The target is a hydrogenase maturation protease from Bacillales, or possibly one domain of it: MKILVLGLGNRLMKDDGIGVELVEALLNEKYMDKEIEYAVGETDLNYCLDVIENRQYIIVIDAVMMGKQPGEASVLPLSELVRSKPGLSMHHLHFLDLLHQFGERKQGMLIGIEPFELDFHLGLSKGLKEQFKRILNDVMSILNQYKSN

The starting binder is an antibody Fv: VH: EVQLQESGPSLVKPSQTLSLTCSVTGDSVTSRIWSWIRKFPGNKLEYMGYITPRGITLYHPSLKSRISITRDTSKNQHYLQLSSVTTEDTATYYCANLPNGYWGEGTLVTVSA VL: DIVLTQSPATLSVTPGDSVSLSCRASQSVRSKLHWYQQKSHESPRLLIKYASTLASGIPSRFSGSGSGTDFTLSINSVETEDFGMYFCQQLRNLLSTFGGGTKLEIK

Backbone model:
């Protein structure tokens, strides 16, 4: 059984790219786990739907506005997101609406990272860049806890 | 059982806006992706666009400047508006949920002076 | 856009004949392809889901096969009620596309 970790977000909207940057970092760190695969989905909905097609469990990493401190992670089951309206961008809400309409029901979770800034600009804000290694470690800890039951 | 019924004018003049209603029974208008498709004389089918449960829309690029898909959850209906019509917009218009193969009966709209 | 090419454009047959209709995609749609029948003055009727799954209420003389780019709808022993138009539809992309259709007509 393989788990897919999918990084979503728009790199052109500062911290909206955090999910993409984290998944790229997980790939580059050679995070060694044969039960987990990683994909960088960005905002390409067709590609995202393609890569999840044959997966039972999906972990989405993305920016989320939950009213927490910037850089703080939240973990939400995907089942709670289907009809809820969390602080996600429009393209992420579009993906969630499509998730169950064109395929088998998927199980999994969202790991959402609270942004500092969401403005048109390529790359993460200074605040998220300064906290990036800590955020990456938090995400790795969450992934390890999910695997250990 | 899900049922779909299109309604609206059968004749529209060029340059006007074509407005159609799809009435949904047997399910909520907010529970599925609802699409509009049209069939031209000569049997060519064109996918026009859709609206999702949250109200997010996607339109065919060739229609993007002229099309609007909206809904009214209290009436359990969704709507197609197509502005600046020409005689080339003459077609039978269908509302549908494509993954499950639910189609309305279709309504012929003729655009002529 | 994914272009679907159906052949032949018209197929003239006698009731009782067995026929095959082709749909070819310009790029892989995996198995995300539906087949529809549409008779004059009626709405499309879903026959085959996802390349090969018979839709509810459809007679077993209909079958679908194929994956990737090449798909076939087969009708074993055509009945008089089967005459009409047949369309394929790909659902790989969010903006779905349809084939040009095959007209099945009585010889």
């Amino acid at each position: 059984m393989k788990i897919l970790v999918l990084g979503l977000g728009n790199r052109l909207m500062k911290d909206d790219g955090i999910g993409v940057e984290l998944v790229e970092a997980l790939l580059n760190e050679k995070y060694m786990d044969k039960e987990i695969e990683y994909a960088v989905g960005e905002t390409d909905l067709n590609y995202c739907l393609d890569v999840i097609e044959n997966r039972q469990y999906i972990i989405v990493i993305d920016a989320v506005m939950m009213g927490k401190q910037p850089g703080e992670a939240s973990v939400l089951p995907l089942s709670e997101l289907v009809r809820s309206k969390p602080g996600l961008s429009m393209h992420h809400l579009h993906f969630l609406d499509l998730l169950h309409q064109f395929g088998e029901r998927k199980q999994g979770m969202l790991i959402g990272i609270e942004p500092f800034e969401l403005d048109f600009h390529l790359g993460l804000s200074k605040g998220l860049k300064e906290q990036f290694k800590r955020i990456l470690n938090d995400v790795m800890s969450i992934l390890n806890q999910y695997k250990s039951n | 059982e899900v049922q779909l019924q299109e309604s609206g004018p059968s004749l529209v003049k060029p340059s006007q806006t074509l407005s159609l209603t799809c009435s949904v029974t047997g399910d909520s208008v907010t529970s599925r992706i609802w699409s509009w498709i049209r069939k031209f004389p000569g049997n060519k089918l064109e996918y026009m666009g859709y609206i999702t449960p949250r109200g997010i829309t996607l339109y065919h690029p060739s229609l993007k400047s002229r099309i609007s898909i909206t809904r009214d959850t209290s009436k359990n209906q969704h709507y197609l508006q197509l502005s600046s019509v020409t005689t080339e917009d003459t077609a039978t218009y269908y509302c549908a949920n494509l993954p499950n193969g639910y189609w309305g009966e279709g309504t012929l709209v003729t655009v002529s002076a | 856009d994914i272009v679907l090419t159906q052949s032949p454009a018209t197929l003239s047959v006698t009731p009782g004949d067995s026929v095959s209709l082709s749909c070819r995609a310009s790029q892989s749609v995996r198995s995300k392809l539906h087949w529809y029948q549409q008779k004059s003055h009626e709405s499309p009727r879903l026959l085959i889901k996802y390349a090969s799954t018979l839709a509810s209420g459809i007679p077993s003389r209909f079958s679908g096969s194929g994956s990737g780019t090449d798909f076939t709808l087969s009708i074993n022993s055509v009945e008089t009620e089967d005459f009409g138009m047949y369309f394929c539809q790909q659902l790989r992309n969010l903006l779905s596309t349809f084939g040009g259709g095959t007209k099945l007509e009585i010889k």

The site is largely helical. Target residues D50 and E53 form an acidic patch that faces the light chain (LC), while L93, H94, D97 and the loop residue Q101 face the heavy chain (HC). L45, L49, L98 and F102 supply hydrophobic surface. Binder residues carry the prefix HC or LC, target residues carry none, and numbering is sequential along each chain. Nothing here is measured: structures and effects on binding are all computed.

For this binder, HC I56F is predicted to help binding. In CDR-H2, the isoleucine lies against M90, L93 and H94, whereas phenylalanine keeps L93 and H94 and gives up M90. The gain may therefore reflect how well a flat ring fits this helical surface. The variant becomes the parent sequence.

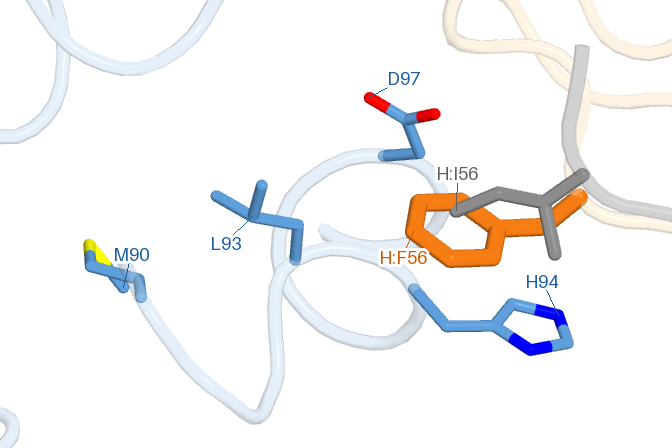
HC I56F with M90, L93, H94 and D97; close-ups show the old side chain in gray, the new in orange and target residues in blue. In every panel, a dashed line is a polar contact in that particular model; a bond that most other predictions lack is treated as absent in the text.

Adding LC N93S should make predicted binding weaker. Both asparagine and serine merely graze N46 from CDR-L3, so the local contacts explain little. Elsewhere HC I33 loses F102, which suggests an indirect effect. The mutation is dropped.

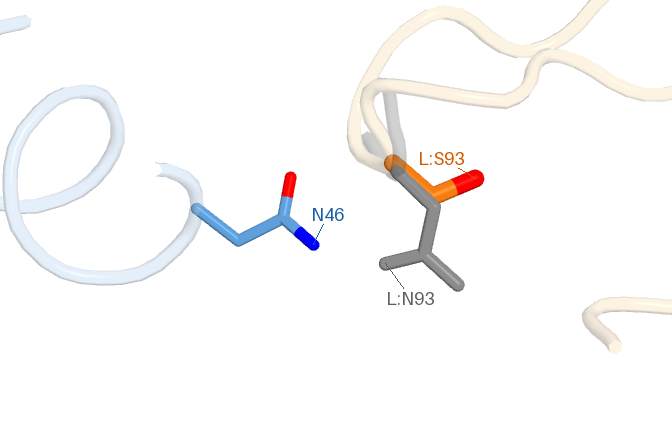
LC N93S beside target N46.

With HC T52H in place, the binder is predicted to fall far below the parent sequence. This CDR-H2 threonine rests against D97 and hydrogen-bonds to it. With histidine the complex cannot be placed reliably, perhaps because the ring is too large for a space that suits a small hydroxyl side chain.

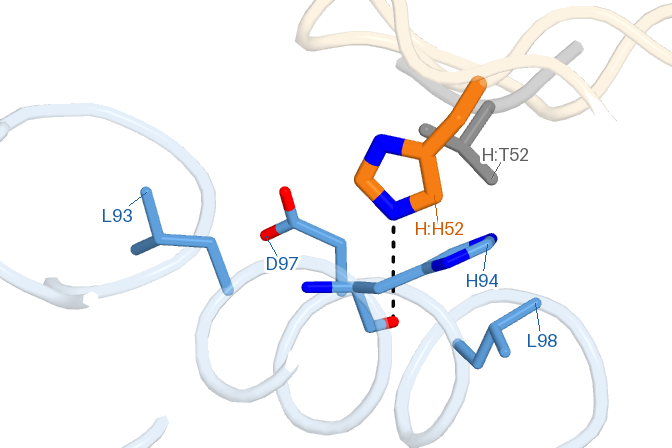
HC T52H with target L93, H94, D97 and L98.

In the modelled complex, HC P99I is an affinity-neutral change. Isoleucine covers Q101 and F102 from CDR-H3, as proline does, and the HC S31 backbone gains a hydrogen bond to Q101. Either nonpolar residue appears adequate, and the parent sequence stays as it is.

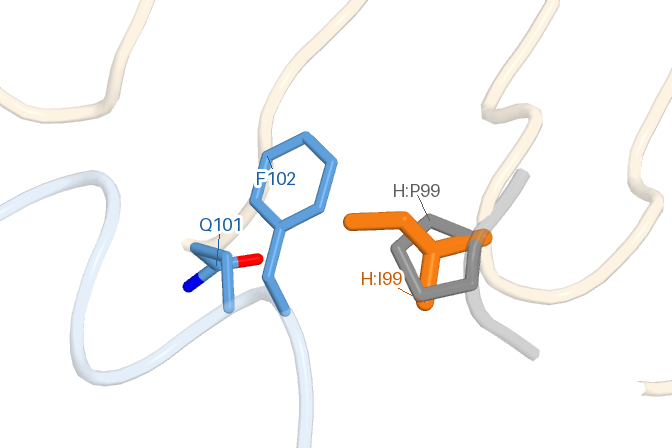
HC P99I with target Q101 and F102.

The predicted change in binding for HC Y50I + LC R30L is a large decrease. In the parent sequence, the CDR-H2 tyrosine hydrogen-bonds to H94 and lies against H94 and L98. The CDR-L1 arginine forms salt bridges with D50 and E53 and a hydrogen bond to the D50 backbone. Aliphatic side chains can supply none of these polar bonds, but the variant's binding geometry is uncertain and neither mutation can be blamed alone.

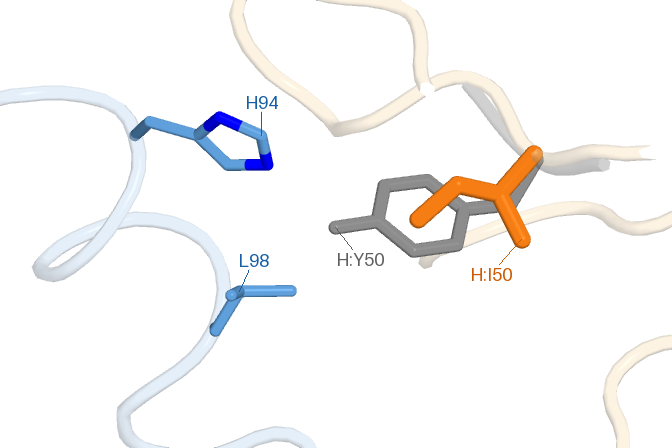
HC Y50I, overlaid on the parent's pose, with target H94 and L98.

For this binder, HC R32G + LC L91P is expected to hinder binding. HC 32, in CDR-H1, trades a faint contact with Q101 for one with H100, and LC 91, in CDR-L3, stops brushing F102. HC I33 and HC P99 also lose F102, and LC R30 loses its bond to the D50 backbone. Glycine and proline both alter backbone freedom, so the loops may have shifted.

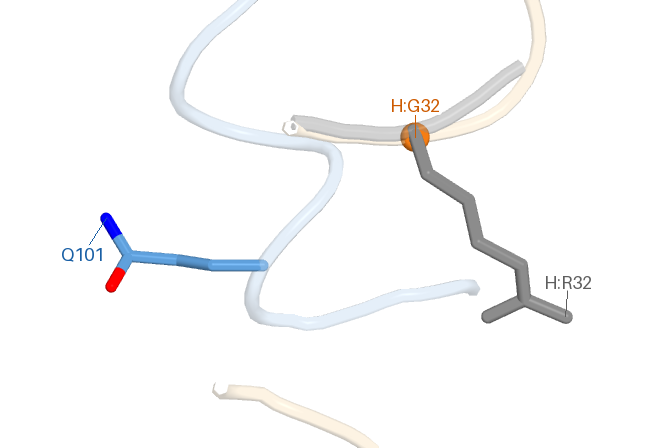
HC R32G beside target Q101.

Adding HC L58G + LC N93S should weaken binding in the model. HC 58, in CDR-H2, has no lasting target contact before or after, and LC 93 still only skims N46. HC R54 gains a hydrogen bond to the V82 backbone, while LC L94 loses L49. Since LC N93S is unfavorable alone, it may account for the decline.

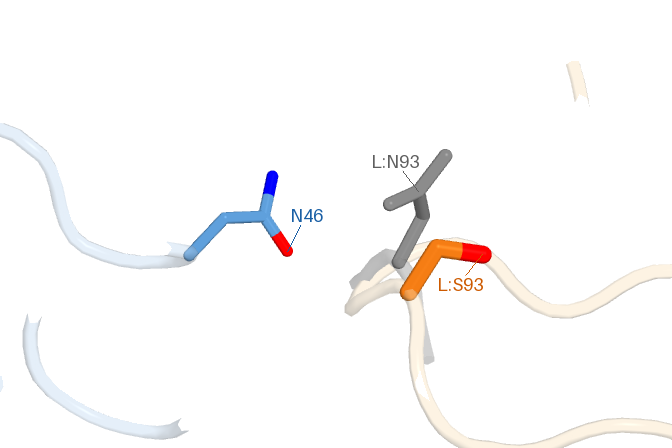
LC N93S in the double variant, with target N46.

With HC R54F + LC L91W in place, the binder is predicted to underperform the parent sequence. In CDR-H2, phenylalanine keeps the arginine's packing on L93 and D97 and its main-chain bond to D97, and adds V82. It forfeits the D97 salt bridge and a hydrogen bond to the L81 backbone. The tryptophan settles against F102, while LC L94 loses L49. The added nonpolar contact plausibly fails to repay the lost polar bonds, although the two mutations are not separated.

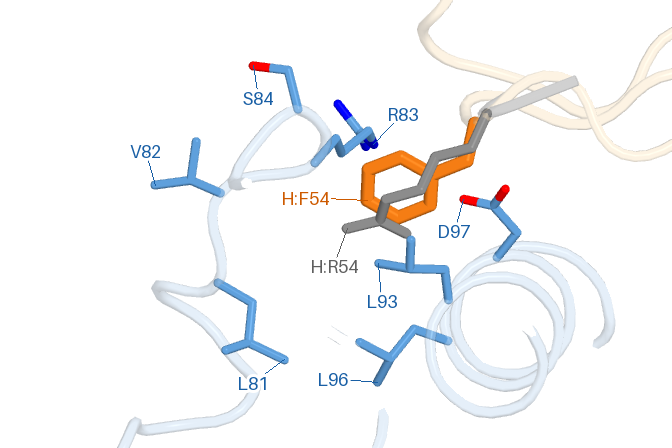
HC R54F with target L81, V82, R83, S84, L93, L96 and D97.

In the modelled complex, HC R32Y + HC F56W is an affinity-reducing change. Tyrosine, like arginine, scarcely reaches Q101. Tryptophan keeps L93 and H94 and recovers M90, and HC R54 gains a bond to the V82 backbone. These contacts do not explain the decline, and they show that touching more of the target need not improve a design.

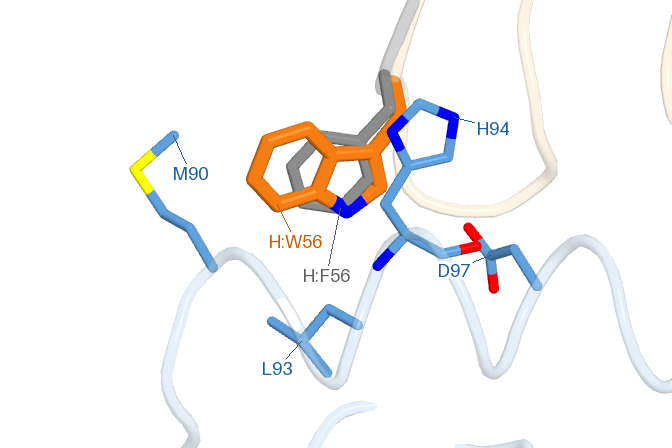
HC F56W with target M90, L93, H94 and D97.

For HC P53L, the computed change in binding is a decrease. Both residues sit against D97, so the contacts offer no cause. Proline may help hold CDR-H2 in the shape that presents its neighbors, HC T52 and HC R54, to that aspartate.

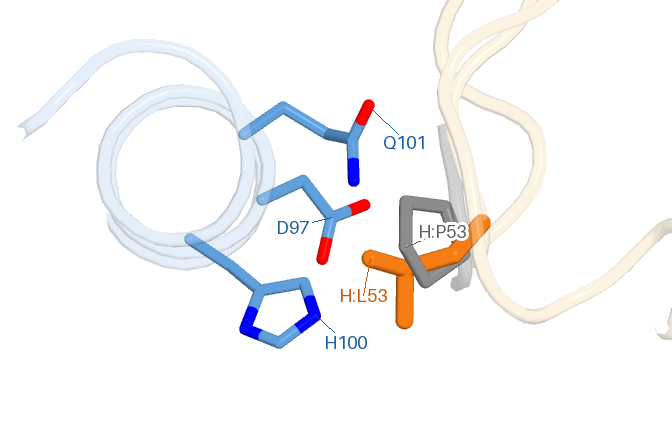
HC P53L with target D97, H100 and Q101.

For this binder, HC P99I + LC S96F is predicted to help binding. Isoleucine again covers Q101 and F102, and the HC S31 backbone again bonds to Q101. In CDR-L3, phenylalanine just reaches F102, where serine has no stable contact. Meanwhile HC I33 loses F102 and HC Y50 loses L98. Because HC P99I alone is neutral, the gain appears to need LC S96F, by itself or together with the isoleucine, perhaps to fill out the nonpolar surroundings of F102. Both mutations enter the parent sequence.

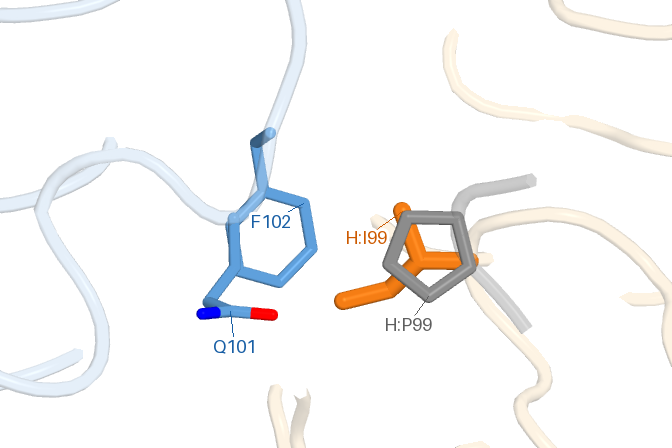
HC P99I in the double variant, with target Q101 and F102.

Adding HC Y50F should make predicted binding much weaker. Only a hydroxyl is removed, yet the residue loses both its hydrogen bond and its packing with H94 and rests on L98 instead. HC T52 and HC P53 lose D97, and HC F56 now meets L45. The bond to H94 thus seems to keep much of CDR-H2 in register.

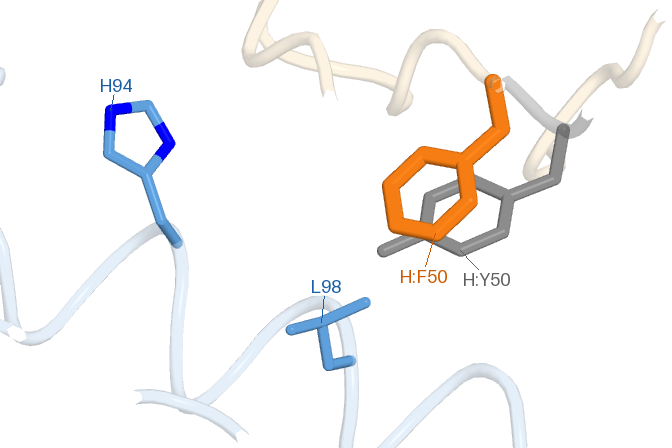
HC Y50F with target H94 and L98.

With LC R30N + LC L94W in place, the binder is expected to trail the parent sequence by a wide margin. Asparagine loses D50 and replaces the E53 salt bridge with a hydrogen bond. In CDR-L3, leucine nestles among L45, N46, L49, L98 and F102, whereas tryptophan retains only its packing and main-chain bond with N46, probably because it is too bulky for the hollow. New HC contacts with H94, L98 and Q101 do not compensate, and either mutation could dominate the loss.

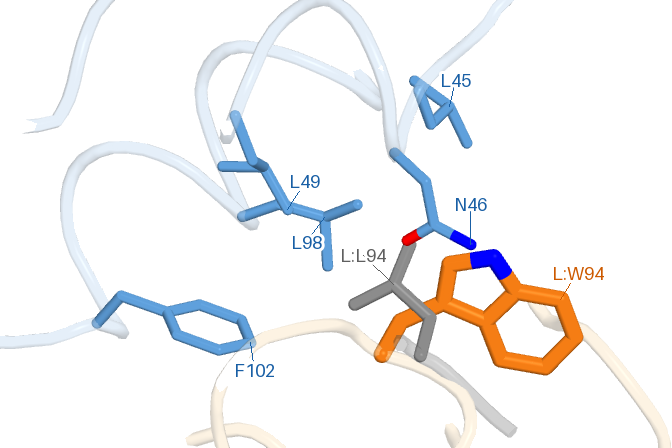
LC L94W with target L45, N46, L49, L98 and F102.

In the modelled complex, LC Y50M is essentially affinity-neutral. The CDR-L2 tyrosine only brushes F102 and G103, and methionine makes no persistent contact, so there is apparently little to lose. The parent sequence keeps tyrosine.

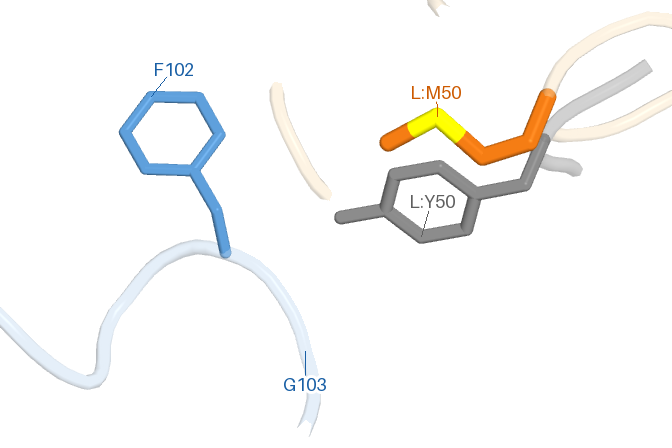
LC Y50M with target F102 and G103.

The predicted effect of LC R92K + LC F96Y is a decrease in binding. The CDR-L3 arginine lies against D50 and forms a salt bridge with it, while lysine hardly reaches it, and LC R30 also loses its packing there. Tyrosine grazes F102 much as phenylalanine does. The contacts suggest that arginine's reach matters as well as its charge, although a cost from the new hydroxyl cannot be excluded.

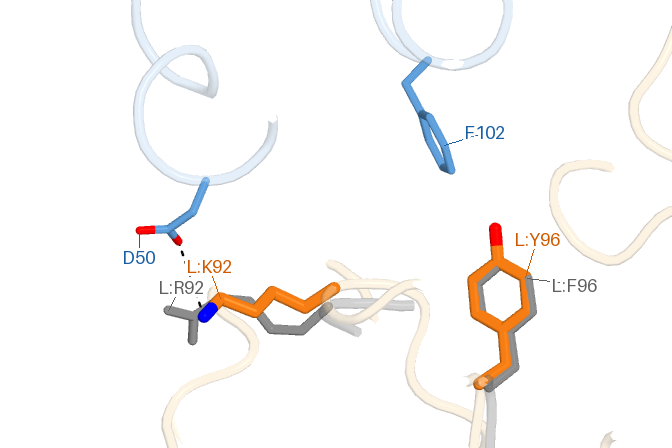
LC R92K + LC F96Y with target D50 and F102.

For this binder, HC S31N + LC Y50P is predicted to be about neutral for binding. HC 31, in CDR-H1, bonds to Q101 through its backbone with either side chain, and proline gives up only the marginal contacts with F102 and G103. This probably explains the tolerance. Neither mutation is carried forward.

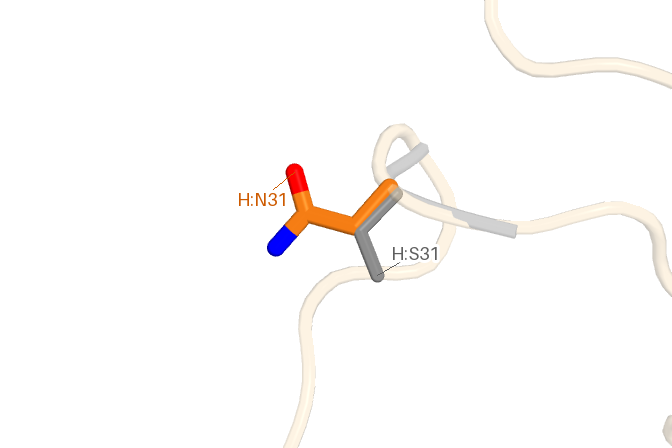
HC S31N, with no target residue near enough to draw.

Adding HC T52K + LC R30N should make modelled binding far weaker. The pair removes the threonine that hydrogen-bonds to D97 and the arginine that engages D50 and E53, and no trustworthy arrangement of the complex emerges. Lysine could in principle pair with D97 but, like histidine, may be too large here. Its effect cannot be separated from that of LC R30N.

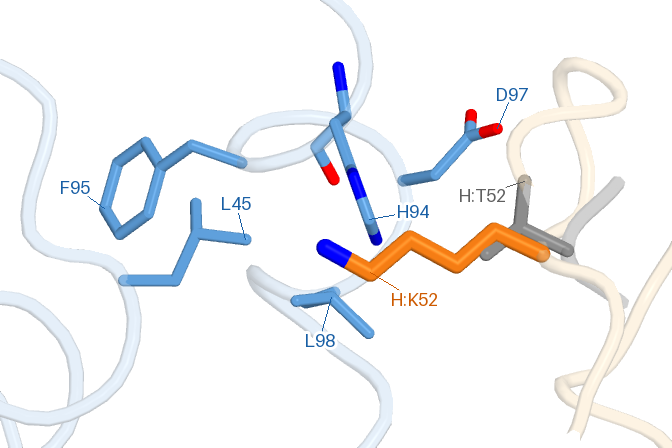
HC T52K, overlaid on the parent's pose, with target L45, H94, F95, D97 and L98.

The best design carries HC I56F + HC P99I + LC S96F. Its interface is modelled with confidence, and it is predicted to bind far better than the starting Fv.

Its sequence is: VH: EVQLQESGPSLVKPSQTLSLTCSVTGDSVTSRIWSWIRKFPGNKLEYMGYITPRGFTLYHPSLKSRISITRDTSKNQHYLQLSSVTTEDTATYYCANLINGYWGEGTLVTVSA VL: DIVLTQSPATLSVTPGDSVSLSCRASQSVRSKLHWYQQKSHESPRLLIKYASTLASGIPSRFSGSGSGTDFTLSINSVETEDFGMYFCQQLRNLLFTFGGGTKLEIK

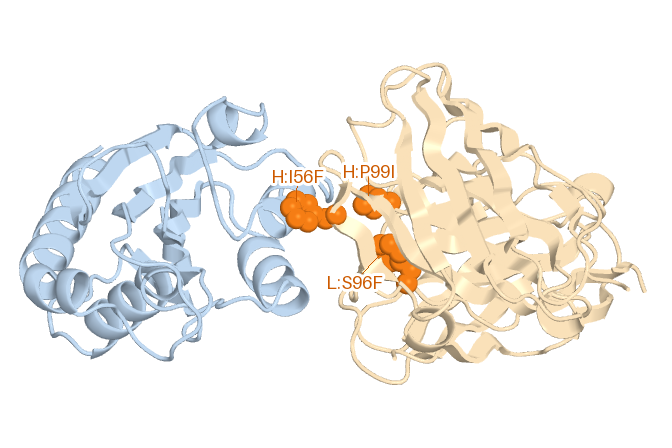
The final complex, with the target in pale blue, the binder in pale orange and side chains that differ from the start as orange spheres.

Against this target, the predictions favor a precise polar grip on H94 and D97. That means tyrosine, with its hydroxyl, at HC 50, a small hydrogen-bonding threonine at HC 52, proline at HC 53 and probably arginine at HC 54. At the D50 and E53 patch they favor basic side chains, namely LC R30 and LC R92 alongside LC K32, though the evidence for the arginines comes from paired mutations and the lysine is untested.

The favored nonpolar contacts are phenylalanine at HC 56 against L93 and H94, leucine at LC 94 in the hydrophobic hollow, and HC I99 with LC F96 near F102. The side chains at HC 31 and LC 50 appear tolerant of change. The predictions argue against enlarging HC 52, trading polar anchors for hydrophobic bulk, and placing serine at LC 93. Every variant that introduces tryptophan or glycine also fares worse, although always in the company of a second mutation.